Nanobody variants against a Cryobacterium TetR family regulator

The target is a TetR family transcriptional regulator from Cryobacterium.

Target sequence: MINGRTDSCVEDTSLITLSVLIQVLPESRVESMATPDIAESRGRGRPPTVSVDAVAEIGLGLFLANGFDETTMTNIASAAGIGRKTLFNYFPNKADIVWNRFNRQLEDLTNALEHAPIDIVSTDAVVAAVLSGLHTHPAVLPIMRAEVTLIQAVPSLQSYAYMQGRPWRDAITRFIADREGLDPDDTLPEVLGHGYWHAMFVGFRKWLHSGQSSPLPYVETALRDYSRALQAAFAHEKTQ

Starting nanobody, numbered sequentially along the chain: EVQLVESGGGLVQAGGSLRLSCVASGITFGLLLMAWYRQPPGNERDWVATIFLRFAEYADSVKGRFTVSRDNAKNTLYLQMNSLEPEDTATYYCWDEIRKIWGQGTLVTVSS

In silico complex, binder last:
Amino acid sequence: MINGRTDSCVEDTSLITLSVLIQVLPESRVESMATPDIAESRGRGRPPTVSVDAVAEIGLGLFLANGFDETTMTNIASAAGIGRKTLFNYFPNKADIVWNRFNRQLEDLTNALEHAPIDIVSTDAVVAAVLSGLHTHPAVLPIMRAEVTLIQAVPSLQSYAYMQGRPWRDAITRFIADREGLDPDDTLPEVLGHGYWHAMFVGFRKWLHSGQSSPLPYVETALRDYSRALQAAFAHEKTQ
Amino acid sequence: EVQLVESGGGLVQAGGSLRLSCVASGITFGLLLMAWYRQPPGNERDWVATIFLRFAEYADSVKGRFTVSRDNAKNTLYLQMNSLEPEDTATYYCWDEIRKIWGQGTLVTVSS
Repeated sequence: MINGRTDSCVEDTSLITLSVLIQVLPESRVESMATPDIAESRGRGRPPTVSVDAVAEIGLGLFLANGFDETTMTNIASAAGIGRKTLFNYFPNKADIVWNRFNRQLEDLTNALEHAPIDIVSTDAVVAAVLSGLHTHPAVLPIMRAEVTLIQAVPSLQSYAYMQGRPWRDAITRFIADREGLDPDDTLPEVLGHGYWHAMFVGFRKWLHSGQSSPLPYVETALRDYSRALQAAFAHEKTQ
Repeated sequence: EVQLVESGGGLVQAGGSLRLSCVASGITFGLLLMAWYRQPPGNERDWVATIFLRFAEYADSVKGRFTVSRDNAKNTLYLQMNSLEPEDTATYYCWDEIRKIWGQGTLVTVSS
């Protein structure tokens, strides 16, 4: 039931077609996919409180079933059984729902960069830090596929992803600048931060289309290809 | 009140197949993020499969042999289990991640 997409080169219509085939809802239990408490649901079929992650999962489901632009915050609040005020406290705007899990990845990236061994090449440290920040336990990959599908299919989410990625790019920019003795406002560190950001999205795109379980090999390949291009350029410059 | 009831377990010989069902009642917006877990005798409950929308993922030990699916018109989650091995012997539970509820389980015994 997905029709009329004419945005050339941006969207994979096969992904959009697949989203029409599935009646929807959400999930985000990324790092919490430890076995749930087996205490029985006897007499208590309702959750005590609707978590931020559950609300995001409901929102993702509605976006894929009905369209991102067509789904309102009121629709999501009603489906989640919460007040609009509570929903806006969780997510100041609709796009934050799709970006719900990114903040945890950013924290892990930053921590990995802070603890990177001083004696490894800075670009290798960046690749390792990015991969360590990805929360890719197989039990949560269906949620990640839904998130990546939406970001690639919806132009406003692509713009939002770029805006939300600034702290991620800045973390890499500052790390490289510090390791290479450069000013983080210099062009080169900034180009590298942007380059790794976009390489990561290429990796996720390739993974999504592959149907394979883990995104990590695809993201790693994309990040390392960018690093190799840089290393080859710098090696040539040094021989002069 | 939301309840999940599994069925379809039983005794099967190695190499055989079973299809488990998990029927939900009392739900207002369908089955969304659902999982299958299994608890082998004397062991902890292990993750088997998760389905969200059309997206599914499987534990390595069952990949290629098990298929999770759902029919939202019937509020039913399925687990198709093929090429069963004795190590698949367990009580199988469905889990609704959004509502945080377990089913009561259905026993699968795979004999050599």

Every structure and binding outcome here is a prediction from modelling, not a measurement.

Variant 1 takes the starting nanobody as its template and changes Phe29 to Ala and Phe55 to Val. Predicted binding is far looser. In the template, Phe29 in CDR1 touches target Leu25, and Phe55 in CDR2 covers target Pro142, Arg145 and Ala146. The variant has no reliable placement, perhaps because the smaller side chains cannot fill the space of the rings.

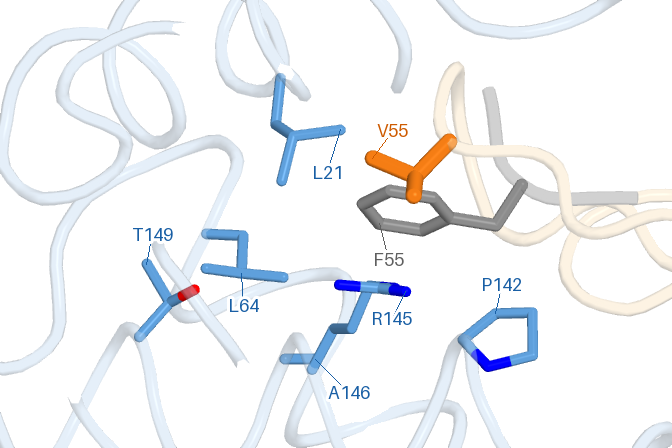
Phe55 to Val beside target Pro142, Arg145 and Ala146, with the old side chain gray, the new one orange and target residues blue. Dashes in these pictures mark polar contacts in a single prediction; the description keeps to bonds found in a majority of the models.

Variant 2 changes Thr50 to Arg and Glu97 to Trp. The modelled binder becomes much less sticky. Thr50 in CDR2 hydrogen-bonds to the backbone of target Ala139 and rests on Pro142, while Glu97 in CDR3 only grazes the target. No dependable pose emerges. A long, charged arginine may not fit where threonine does, though the tryptophan could also be responsible.

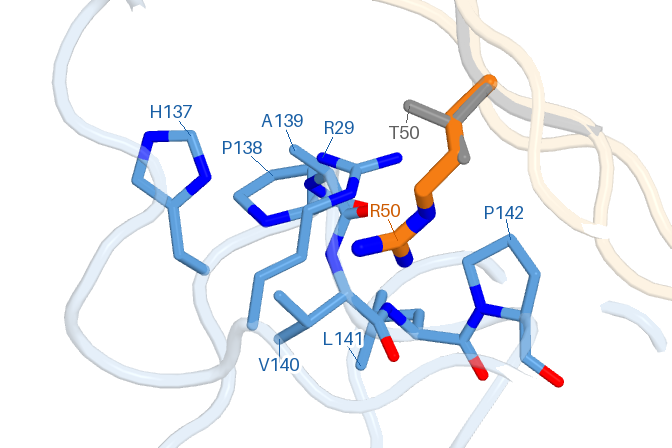
Thr50 to Arg, laid onto the template's pose, near target Ala139 and Pro142.

Variant 3 changes Phe52 to Val, Leu53 to Tyr and Arg54 to Tyr, all in CDR2. The prediction is strongly unfavorable. Phe52 lies against a nonpolar target patch including Leu60, Pro142 and Ala146, Leu53 meets target Val24 and Leu64, and Arg54 is marginal. The model cannot place the variant confidently, and loss of the broad Phe52 ring is a plausible cause.

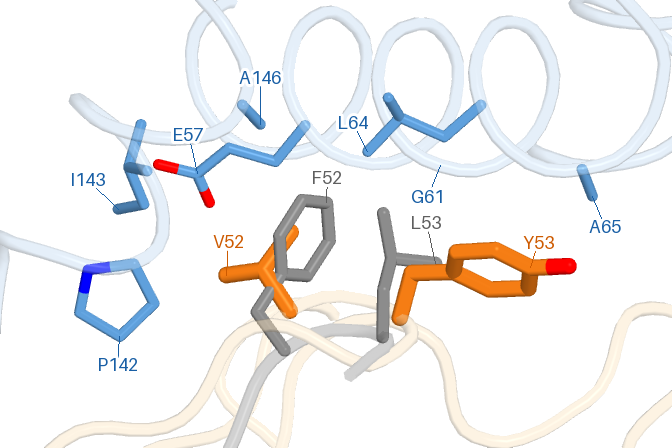
Phe52 to Val and Leu53 to Tyr, with target Leu64, Pro142 and Ala146.

Variant 4 changes binder Leu33 to Tyr, Glu57 to Met and Ile98 to Val. As a result, computed affinity falls sharply. Binder Glu57 in CDR2 forms a salt bridge with target Arg145 and a hydrogen bond to Ser213, roles methionine is ill suited to. Leu33 in CDR1 and Ile98 in CDR3 both touch target Pro26. With no trustworthy new pose, the three effects remain unresolved.

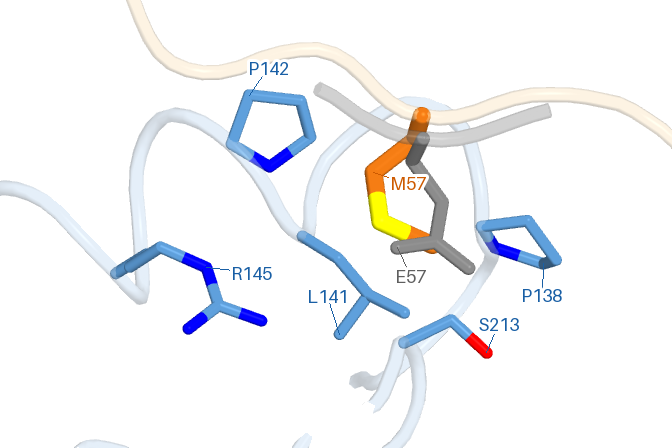
Binder Glu57 to Met among target Pro138, Arg145 and Ser213.

Variant 5 changes Ile98 to Pro and Lys100 to Arg in CDR3. The pair appears beneficial to predicted binding and becomes the template. Where Ile98 touched target Pro26 and Ile58, Pro98 sits against Asp53, Ala54 and Glu57, with a backbone hydrogen bond to Ser51. The binder shifts, and its Leu33 gains a backbone hydrogen bond to target Glu57. Proline may brace the loop against this helix, but Arg100, although hardly in contact, cannot be excluded.

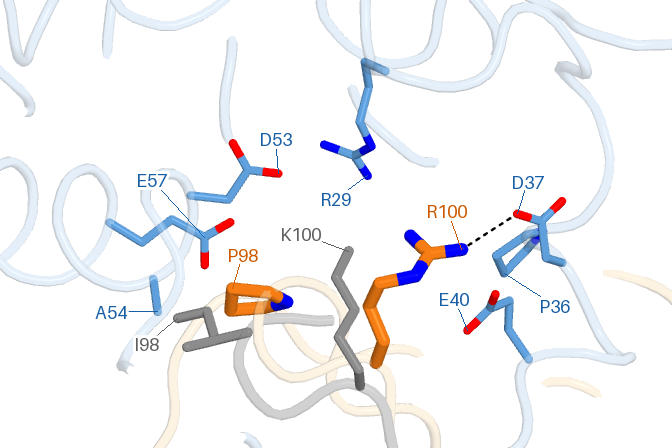
Ile98 to Pro and Lys100 to Arg, with target Glu40, Asp53, Ala54 and Glu57.

Variant 6 changes Thr28 to Lys, Phe55 to Met and Ala56 to Thr. Expected binding is looser than the template's. Met55 keeps target Pro142 and Arg145 but loses Ala146 as the pose moves. Neither Lys28 in CDR1 nor Thr56 in CDR2 holds a contact, suggesting that a flexible chain at 55 covers the helix less well than a flat ring.

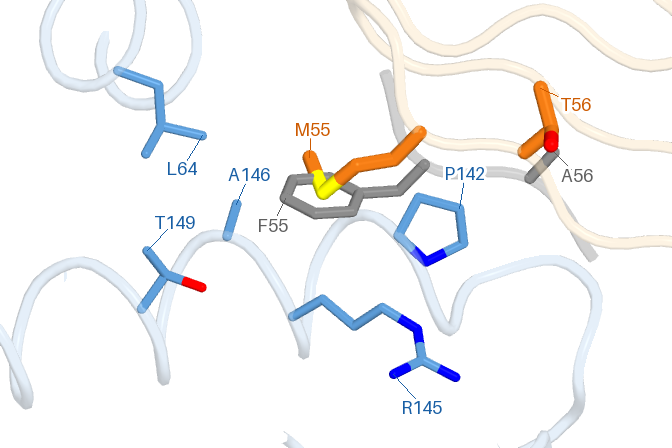
Phe55 to Met and Ala56 to Thr beside target Pro142, Arg145 and Ala146.

Variant 7 changes Glu97 to His and Arg99 to Gly in CDR3. These render the modelled binder stickier, and both enter the template. Glu97 only brushed target Pro36, whereas His97 lies against Met33 and Asp53 and hydrogen-bonds to target Glu57. Binder Arg100 gains a salt bridge with target Asp53, although framework contacts with target Thr35 are lost. Removing a negative charge probably suits this acidic surface. Position 99 has no lasting contact either way, but glycine might help the loop bend.

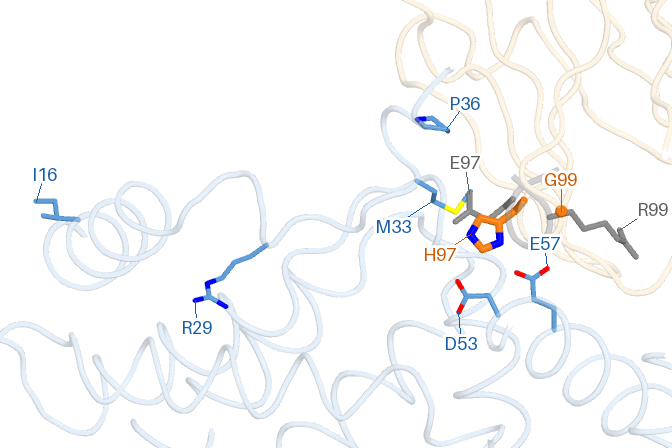
Glu97 to His and Arg99 to Gly, with target Met33, Asp53 and Glu57.

Variant 8 changes Leu31 to Ala, Leu33 to Asn and Phe52 to Arg. The computed effect is highly unfavorable. In CDR1, Leu31 meets target Ile58, Gly61 and Leu62, while Leu33 shares target Ile143 with Phe52 of CDR2. No convincing pose remains, likely because small, polar and charged replacements together strip away hydrophobic packing.

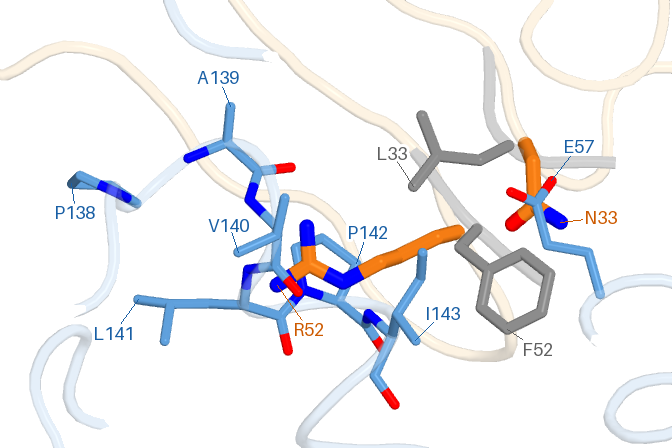
Phe52 to Arg and Leu33 to Asn, laid onto the template's pose, near target Glu57, Pro142 and Ile143.

Variant 9 changes Leu32 to Ile and Leu33 to Phe in CDR1. Predicted affinity holds about level, and the template stays. Position 32 moves from target Ile58 to Gly61. Phe33 keeps target Ile143 and leans on Glu57, but loses Met33 and the backbone hydrogen bond. In the shifted pose, binder Arg100 pairs with target Glu57 while Pro98 loses its bond to target Ser51, so gains and losses may cancel.

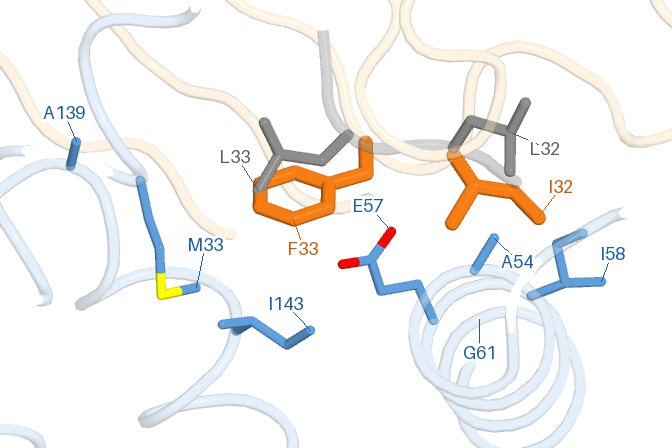
Leu33 to Phe and Leu32 to Ile, with target Glu57, Ile58, Gly61 and Ile143.

Variant 10 changes Leu32 to Met, Leu33 to Phe and Phe55 to Tyr. The set appears severely detrimental to modelled binding. Positions 32 and 33 contact the same residues as in variant 9. Tyr55, however, leaves target Pro142 and Ala146 for Ser14 and Ile16, keeping Arg145. Its hydroxyl may be unwelcome on the nonpolar patch, although Met32 also separates the two variants.

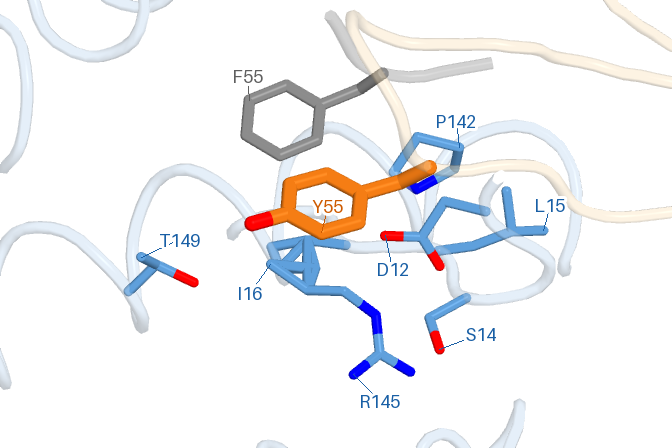
Phe55 to Tyr, with target Ser14, Ile16, Pro142 and Arg145.

Variant 11 changes Leu31 to Phe and Ile101 to Arg. Predicted binding is on par with the template, which is retained. Despite a shift in pose, Phe31 meets the same target Ile58, Gly61 and Leu62 as leucine, so the ring seems to add little. Position 101 in CDR3 gives up only a glancing contact with target Arg46.

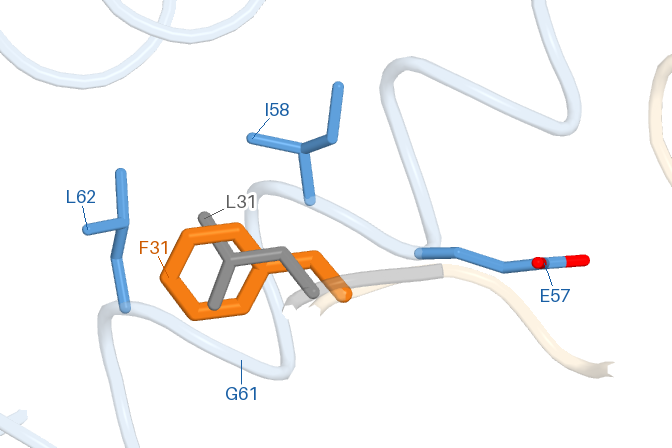
Leu31 to Phe beside target Ile58, Gly61 and Leu62.

Variant 12 changes His97 to Glu and Pro98 to Arg. The binder is computed to be far less sticky. Glu97 puts a negative charge near target Glu57, where histidine offered a hydrogen bond, and the two probably repel. Arg98 scarcely reaches target Ala54 and lacks proline's backbone bond to Ser51. The pose moves, and the salt bridge from binder Arg100 to target Asp53 also disappears.

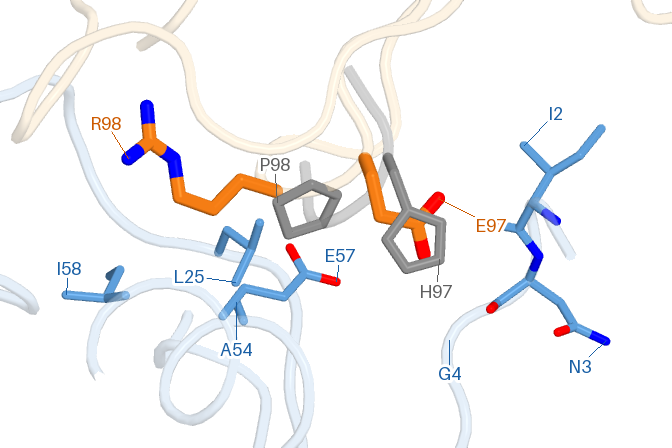
His97 to Glu and Pro98 to Arg, with the template laid onto the new pose, near target Ala54, Glu57 and Ile58.

Variant 13 changes Phe55 to Lys, Trp95 to Met and His97 to Val. The predicted effect is very unfavorable. Lysine would bring positive charge near target Arg145, methionine removes the CDR3 ring resting on target Pro36, and valine cannot reproduce histidine's hydrogen bond to target Glu57. Any of these could explain why no reliable pose is found.

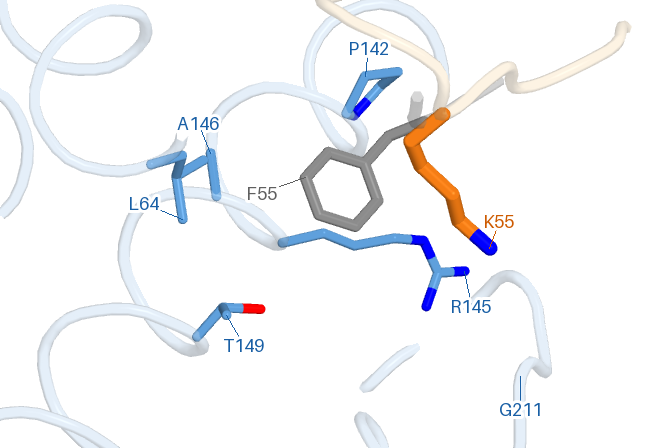
Phe55 to Lys, laid onto the template's pose, near target Pro142, Arg145 and Ala146.

Variant 14 changes Phe29 to Arg, Leu32 to Ile and Ala56 to Thr. Expected affinity increases, and all three are kept. Phe29 had no stable partner in the template, whereas Arg29 lies against target Ile58 and Ala79, possibly through its aliphatic stem. Ile32 retains target Ile58, and Thr56 stays marginal. The binder resettles, bringing Phe52 to target Gly61 and Leu53 to target Ala65, while Leu33 loses its backbone hydrogen bond. Arg29 shows the clearest local change, but its contribution is not isolated.

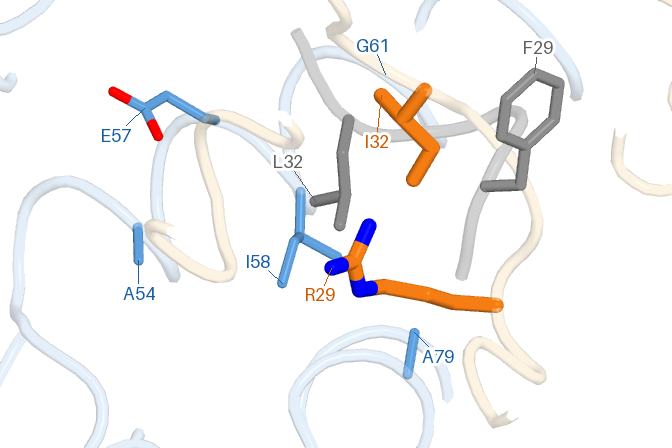
Leu32 to Ile and Phe29 to Arg, with target Ile58, Gly61 and Ala79.

Variant 14 is the best design overall, predicted to bind far better than the start. It carries Arg29, Ile32, Thr56, His97, Pro98, Gly99 and Arg100, and its interface is modelled with confidence.

Final sequence: EVQLVESGGGLVQAGGSLRLSCVASGITRGLILMAWYRQPPGNERDWVATIFLRFTEYADSVKGRFTVSRDNAKNTLYLQMNSLEPEDTATYYCWDHPGRIWGQGTLVTVSS

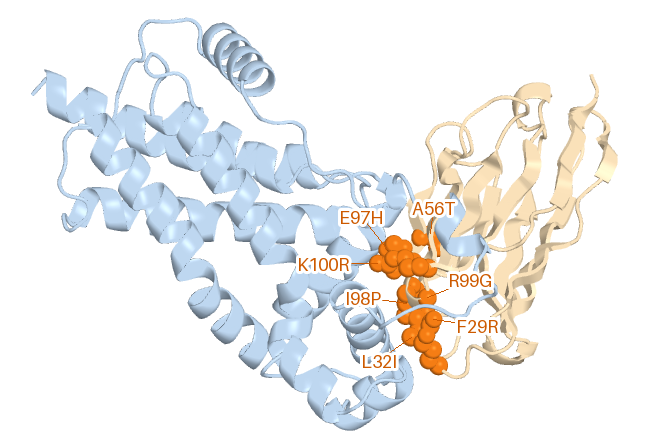
The final complex, with the target pale blue, the binder pale orange and side chains that differ from the start as orange spheres.

The predictions favor a hydrophobic center, with binder Leu33, Phe52, Leu53 and Phe55 covering the target helices around Leu60 to Ala65 and Pro142 to Ala146. Position 33 can accept phenylalanine alongside Ile32, and position 31 seems to take leucine or phenylalanine. Every variant replacing Phe52 or Phe55 fares worse, though always with other replacements present. Nearby, binder Thr50 and Glu57 supply hydrogen bonds to target Ala139 and Ser213, and the rings of binder Tyr37, Trp95 and Trp102 gather around target Pro36.

Facing the target's acidic Asp53 and Glu57, the predictions favor a CDR3 with hydrogen-bonding histidine at 97, proline at 98 and positively charged arginine at 100. They argue against negative charge at 97, a bulky charged residue at 50, and smaller or more polar side chains in the hydrophobic center.